Biochemist: This site asks a binder to cover greasy helical surface while accommodating the polar and charged groups around it. The target is a DUF3194 domain-containing protein from Methanobacteriales, and the binder is a nanobody, both numbered sequentially.

Target: MKNKLKNLTQEDLNQISDFISSSAQNFISQKVSQKEINDLDIKVELSYDEKLEVDITIDLSLDDLSSASPDIVDEAIEHSFEVLEPFLDLNFRT

Starting nanobody: QVQLVESGGGLVQAGGSLRLSCAASGSIDGAIMLGWYRQAPGKQRELVAAILSGGRTFYADSVKGRFTLSRDNAKNTVYLQMNSLKPEDTAVYYCNVLFETPYWGQGTQVTVSS

Structural biologist: The starting model has the nanobody against the target's Phe19, Val83, Pro86, Phe87 and Leu90, with hydrogen bonds nearby. Every structure and binding change here is computed, not measured.

Biochemist: I'm curious whether S53R in CDR2, with L98Y in CDR3, holds the target more firmly than the starting design, our incumbent.

Structural biologist: No, less firmly, by prediction. Ser53 hydrogen-bonded to target Asn26, and Leu98 lay against target Pro86 and Leu90. Both replacements are bulkier and may crowd the interface, but the mutant cannot be placed reliably, and neither can be blamed alone.

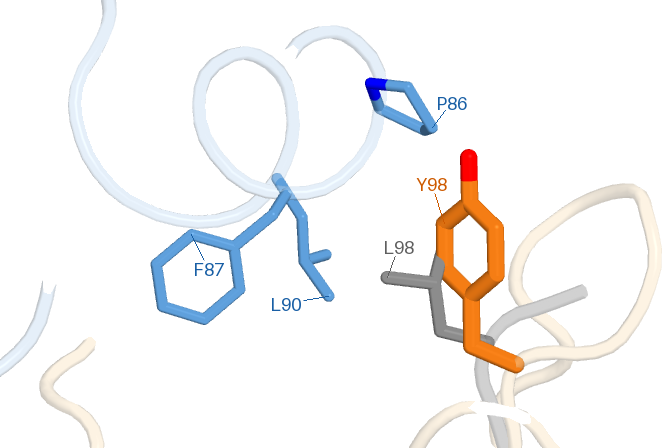
L98Y overlaid on the earlier pose near Pro86, Phe87 and Leu90, with the old side chain gray, the new orange and target residues blue. Each close-up shows one of several predicted models, with close polar atoms joined by dashes; some don't hold up in repeat predictions, and the text doesn't count them.

Biochemist: Is M33K in CDR1, with E100S in CDR3, an upgrade or a downgrade?

Structural biologist: A large predicted downgrade, with no dependable pose. Met33 rested on target Phe87, while Glu100 only grazed target Pro86. Burying lysine's charge could be costly, though the two mutations are not separated.

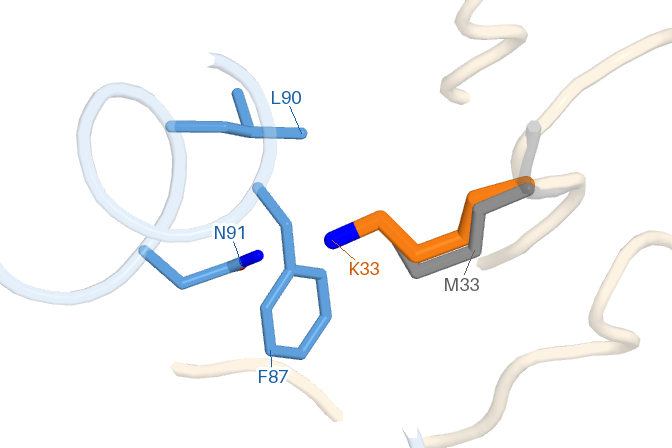
M33K overlaid on the earlier pose, near target Phe87, Leu90 and Asn91.

Biochemist: Characterise the effect of P102Y in CDR3.

Structural biologist: Unfavourable: predicted binding suffers. Pro102 sat against target Leu90. Tyrosine is larger and frees the backbone, so it may spoil that fit, but its placement is uncertain.

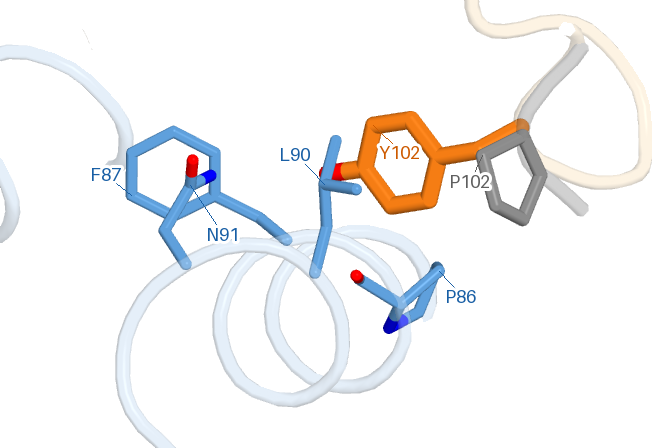
P102Y overlaid on the earlier pose, near target Pro86, Phe87, Leu90 and Asn91.

Biochemist: Does G54P in CDR2, with F99Y in CDR3, bring stronger binding?

Structural biologist: No, modelled binding weakens, and no reliable pose emerges. Gly54 only brushed target Asn26, and Phe99 target Pro86, so contacts explain little. Proline might distort a turn that needs glycine's flexibility.

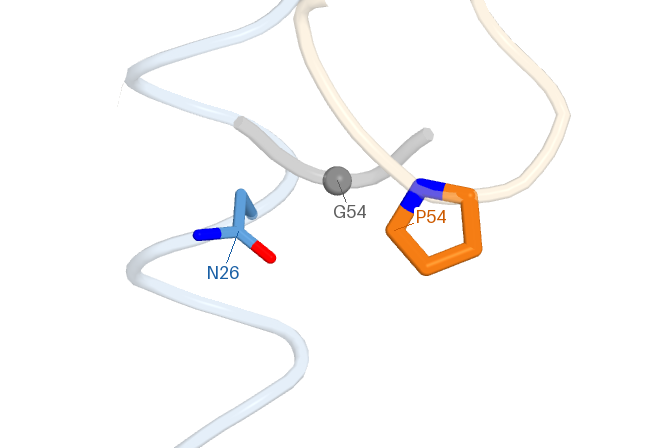
G54P overlaid on the earlier pose, near target Asn26.

Biochemist: Is M33L, in CDR1, worth pursuing?

Structural biologist: No, it is predicted to bind worse, with an uncertain pose. Leucine is still hydrophobic, so perhaps it is methionine's flexible, unbranched shape that suits target Phe87.

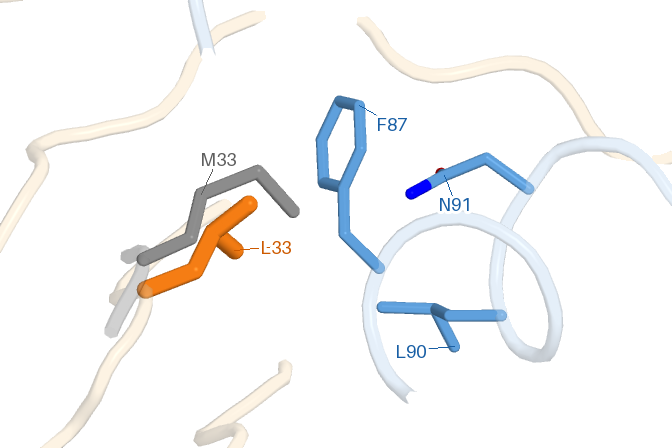
M33L with target Phe87, Leu90 and Asn91.

Biochemist: Does I32E, also in CDR1, leave the target more firmly bound?

Structural biologist: Yes, far more firmly in the prediction. Ile32 touched target Phe19, Val83 and Pro86. Glutamate keeps the first two and hydrogen-bonds to target Ser23 and His79, plausibly satisfying polar groups that isoleucine could not.

The pose shifts too. Nanobody Leu52 reaches target Asp18, and Ser53 trades its hydrogen bond to target Asn26 for one to the backbone of target Ser22. Nanobody Tyr37 leaves target Leu90, and Arg56 leaves target Ser22. This mutant becomes the incumbent.

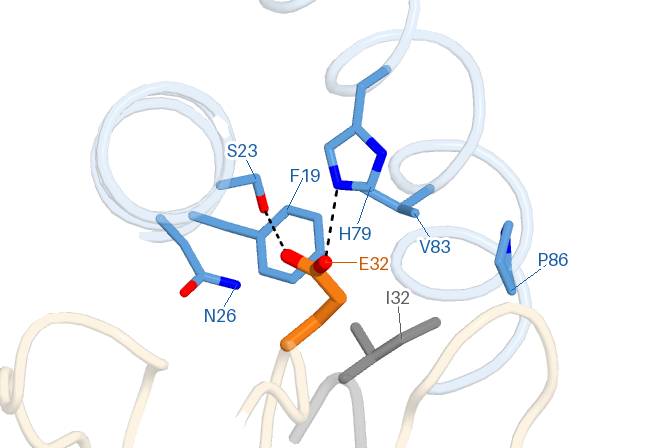
I32E with target Phe19, Ser23, Asn26, His79, Val83 and Pro86.

Biochemist: Upgrade or downgrade for R56N in CDR2?

Structural biologist: A predicted upgrade, and the new incumbent. Arg56 formed a salt bridge with target Asp18; asparagine makes a hydrogen bond instead. Nanobody Leu52 loses target Ser22, and Phe58 loses target Asp18. The contacts don't explain the gain, though a shorter side chain may be easier to accommodate.

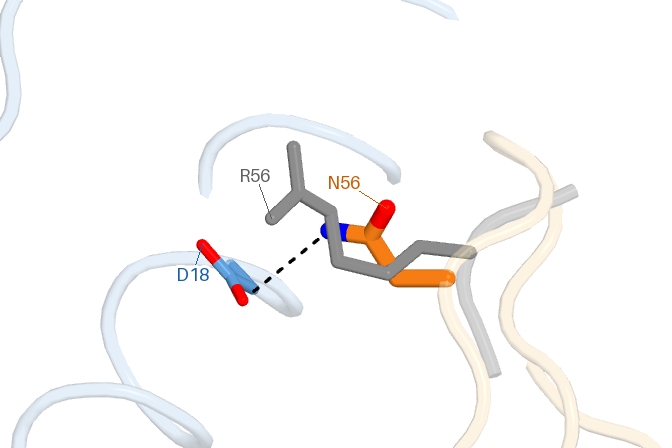
R56N with target Asp18.

Biochemist: How would you characterise G30Q in CDR1 together with L98M in CDR3?

Structural biologist: Strongly unfavourable for predicted binding. The new glutamine keeps glycine's backbone hydrogen bond to target Asn26 and adds one to the target's own Gln30. Met98 retains leucine's contacts with target Phe19, Pro86 and Phe87 but loses Leu90, which nanobody Tyr37 now touches. That loss may matter, but either mutation could be responsible.

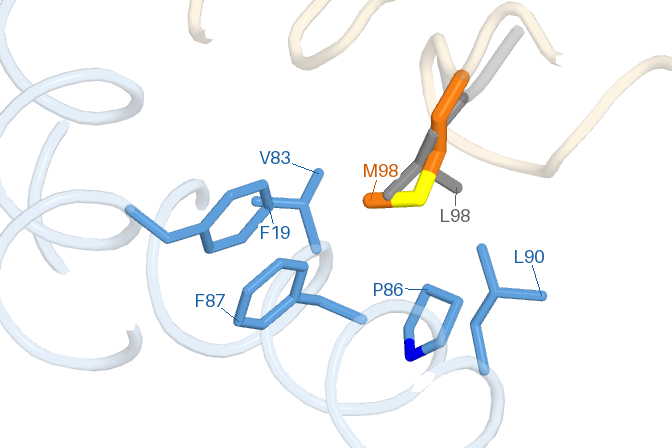
L98M with target Phe19, Val83, Pro86, Phe87 and Leu90.

Biochemist: Does S53N in CDR2 bind more strongly than the incumbent?

Structural biologist: No, computed binding weakens. Asparagine still touches target Asn26 but loses serine's hydrogen bond to the backbone of target Ser22. A short hydroxyl probably fits that close approach better than an amide.

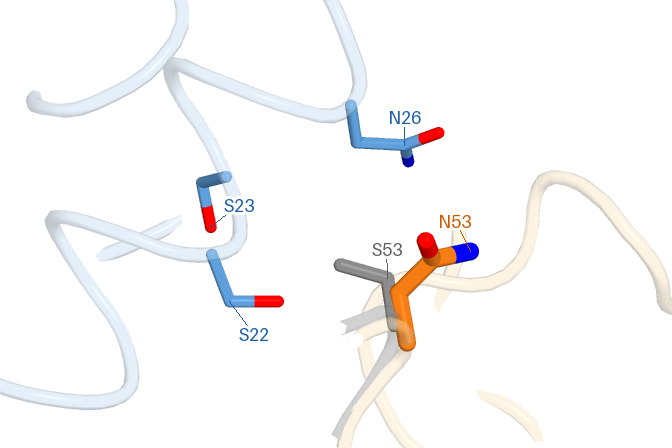
S53N with target Ser22, Ser23 and Asn26.

Biochemist: Is F58S in CDR2 worth pursuing for binding?

Structural biologist: No, it is expected to bind far worse. The ring lay against target Gln15, which serine scarcely reaches, and nanobody Gly30 loses its backbone bond to target Asn26. The ring may both cover surface and steady the pose.

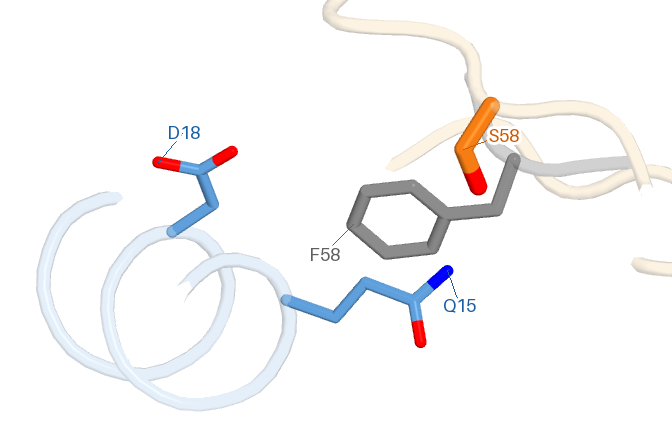
F58S with target Gln15 and Asp18.

Biochemist: I wonder whether F99V in CDR3 gives a firmer hold.

Structural biologist: No, a looser one is predicted. Either residue only skims target Val83, but neighbouring Leu98 loses target Leu90. Phe99 may therefore work indirectly, by supporting the loop.

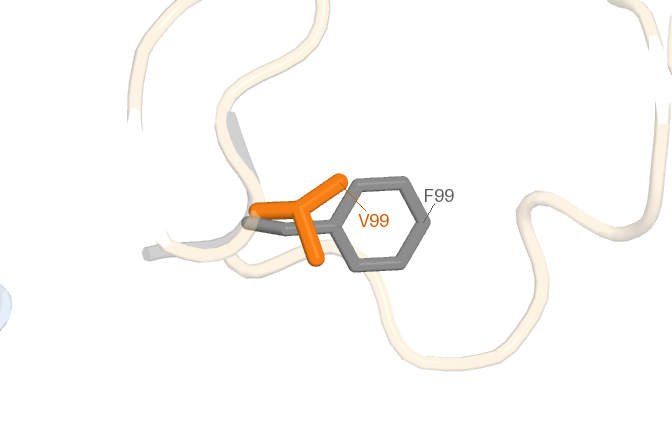
F99V, with no target residue close enough to draw.

Biochemist: Is E32L in CDR1 an upgrade or a downgrade?

Structural biologist: A large downgrade in the model. Leucine keeps contact with target Phe19, Ser23 and Val83 and adds Asn26, but cannot hydrogen-bond to Ser23 or His79. Nanobody Gly30's backbone bond goes too. With isoleucine also inferior, glutamate's polar tip appears to be what counts.

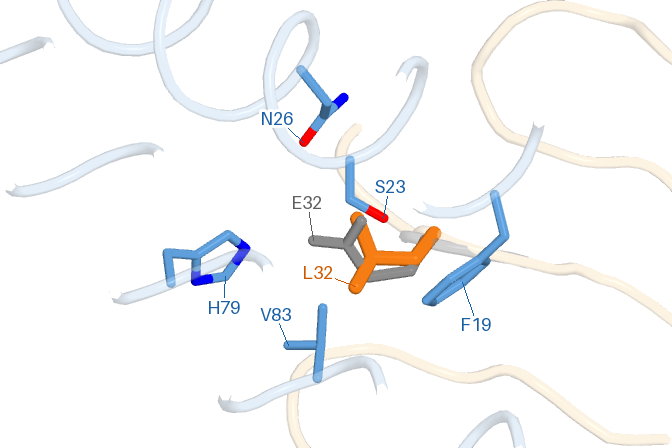
E32L with target Phe19, Ser23, Asn26, His79 and Val83.

Biochemist: Characterise L52E in CDR2.

Structural biologist: Very unfavourable: predicted binding drops sharply, leaving no trustworthy pose. Leu52 nestled against target Asp18 and Phe19. A carboxylate there would probably repel the aspartate and make a poor partner for the ring.

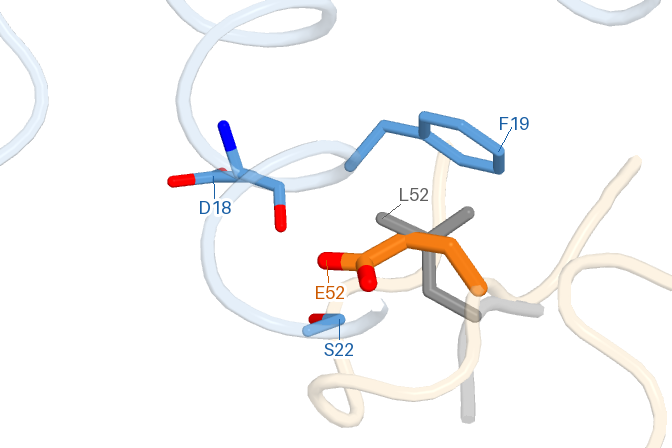
L52E overlaid on the earlier pose, near target Asp18, Phe19 and Ser22.

Biochemist: Does G30Q in CDR1, paired with N56H in CDR2, strengthen binding?

Structural biologist: No, predicted binding weakens. The glutamine hydrogen-bonds to target Gln30, but the backbone bond to target Asn26 disappears. His56 gives up asparagine's bond to target Asp18, only grazing it and Ser22. Either loss could contribute.

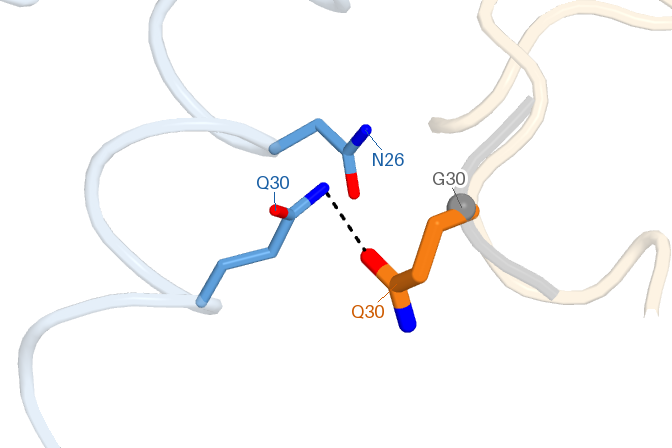
G30Q with target Asn26 and Gln30.

Biochemist: Is L98F with P102R, both in CDR3, worth pursuing?

Structural biologist: No, it is computed to bind far worse, and its placement is unreliable. Leu98 touched target Phe19, Pro86, Phe87 and Leu90, and Pro102 shared Leu90. Added bulk or charge could disrupt that hydrophobic cluster; this pair cannot tell us which.

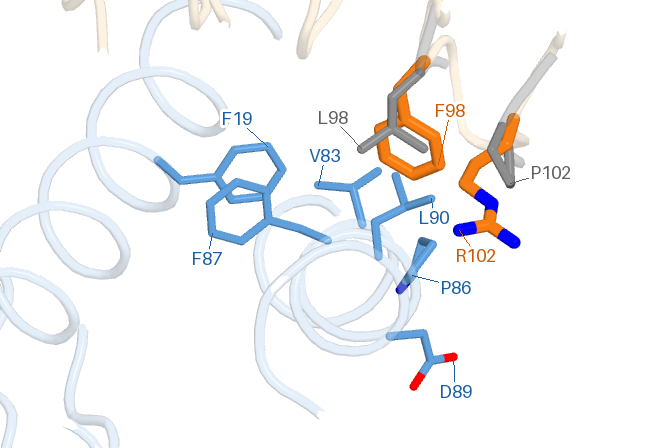
L98F and P102R overlaid on the earlier pose, near target Phe19, Val83, Pro86, Phe87, Asp89 and Leu90.

Biochemist: Does G30N in CDR1, with N56I in CDR2, hold the target more firmly?

Structural biologist: Yes, more firmly by prediction, making this the incumbent. Asn30 preserves the backbone bond to target Asn26 and leans against target Gln30. Ile56 swaps the hydrogen bond to target Asp18 for packing against it, and nanobody Leu52 regains target Ser22. A closer fit may explain the gain, but the credit belongs to the pair.

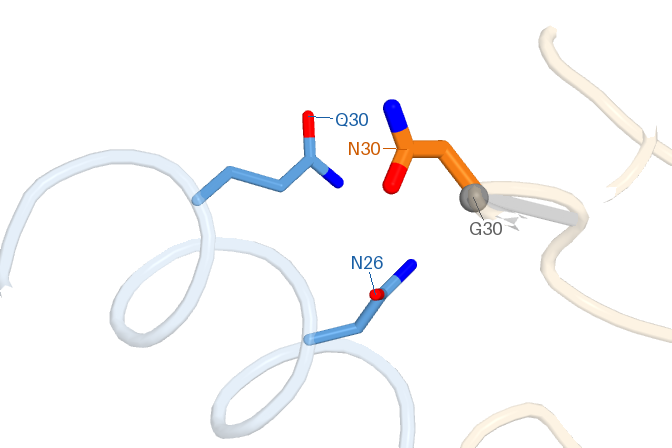
G30N with target Asn26 and Gln30.

Biochemist: For I56L in CDR2, upgrade or downgrade?

Structural biologist: A predicted downgrade. Both isomers touch target Asp18, but nanobody Asn30 loses its backbone bond to target Asn26, and Phe58 loses its contact with target Phe87. Isoleucine's branching near the backbone may position the loop better.

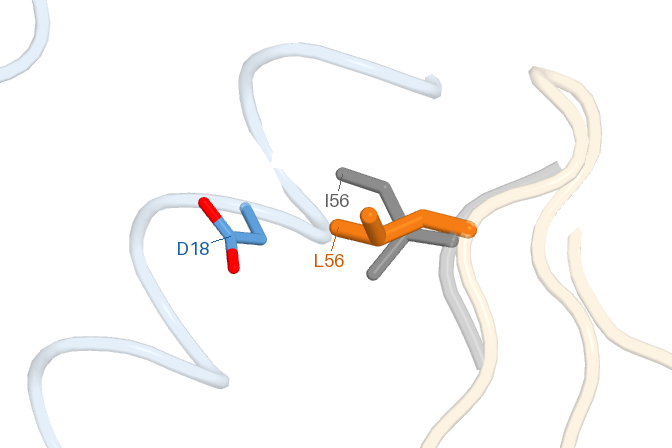
I56L with target Asp18.

Biochemist: Characterise the effect of L98F alone, in CDR3.

Structural biologist: Neutral: predicted binding is about unchanged, so the incumbent stays. Phenylalanine keeps leucine's contacts with target Phe19, Pro86, Phe87 and Leu90. Elsewhere, nanobody Glu32 loses target Val83, and hydrogen bonds vanish from Tyr37 to target Asn91 and from Ser53 to target Ser22's backbone. This tolerance points to P102R in the earlier pair, although the incumbent differed then.

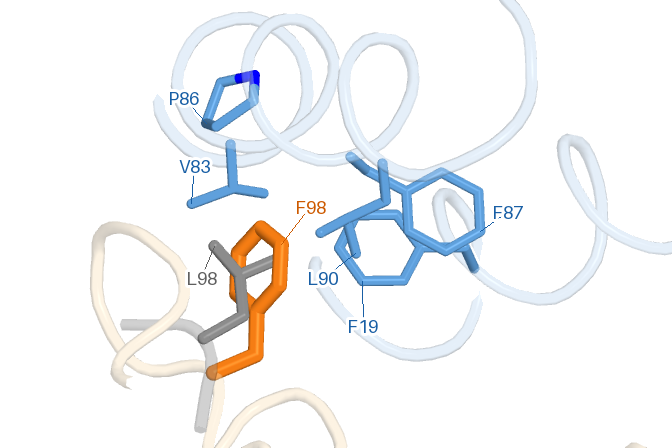
L98F with target Phe19, Val83, Pro86, Phe87 and Leu90.

Biochemist: Which design comes out best overall?

Structural biologist: The one carrying G30N, I32E and R56I, reached through Asn56. It is predicted to bind far better than the start, with a confidently modelled interface.

Final nanobody: QVQLVESGGGLVQAGGSLRLSCAASGSIDNAEMLGWYRQAPGKQRELVAAILSGGITFYADSVKGRFTLSRDNAKNTVYLQMNSLKPEDTAVYYCNVLFETPYWGQGTQVTVSS

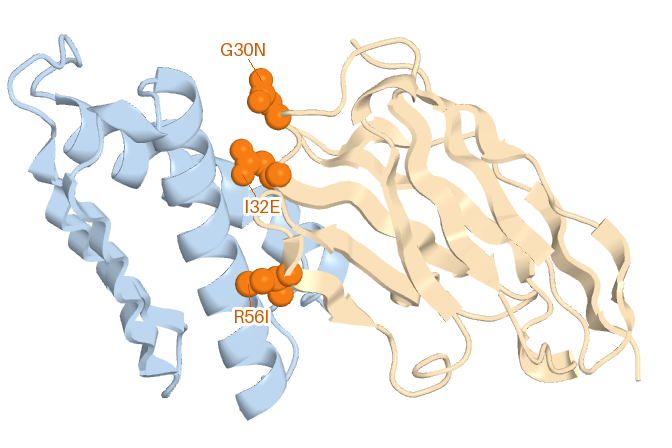
The final complex, target pale blue and nanobody pale orange, with side chains that differ from the start as orange spheres.

Biochemist: So what does this target want from a binder?

Structural biologist: The predictions favour a hydrophobic centre with precisely placed polar partners. Nanobody Met33, Leu52, Phe58, Leu98, Pro102 and framework Trp104 together cover target Phe19, Pro86, Phe87 and Leu90, with Phe99 apparently supporting CDR3. Position 98 accepts phenylalanine without benefit.

The clearest polar preference is glutamate at nanobody position 32, reaching target Ser23 and His79. Small Ser53 and Gly54 hydrogen-bond to target Ser22, while Asn30 with Ile56 suits the edges at target Asn26, Gln30 and Asp18. In the framework, Tyr37 bonds to target Asn91, and Lys64 forms a salt bridge with target Glu11, though neither was varied.

The predictions argue against a purely hydrophobic side chain at nanobody position 32, an acid at 52, enlarging 53 or 102, and shrinking 58 or 99. Even leucine is a poorer fit at 33 or 56, so matching shape appears to matter alongside matching chemistry.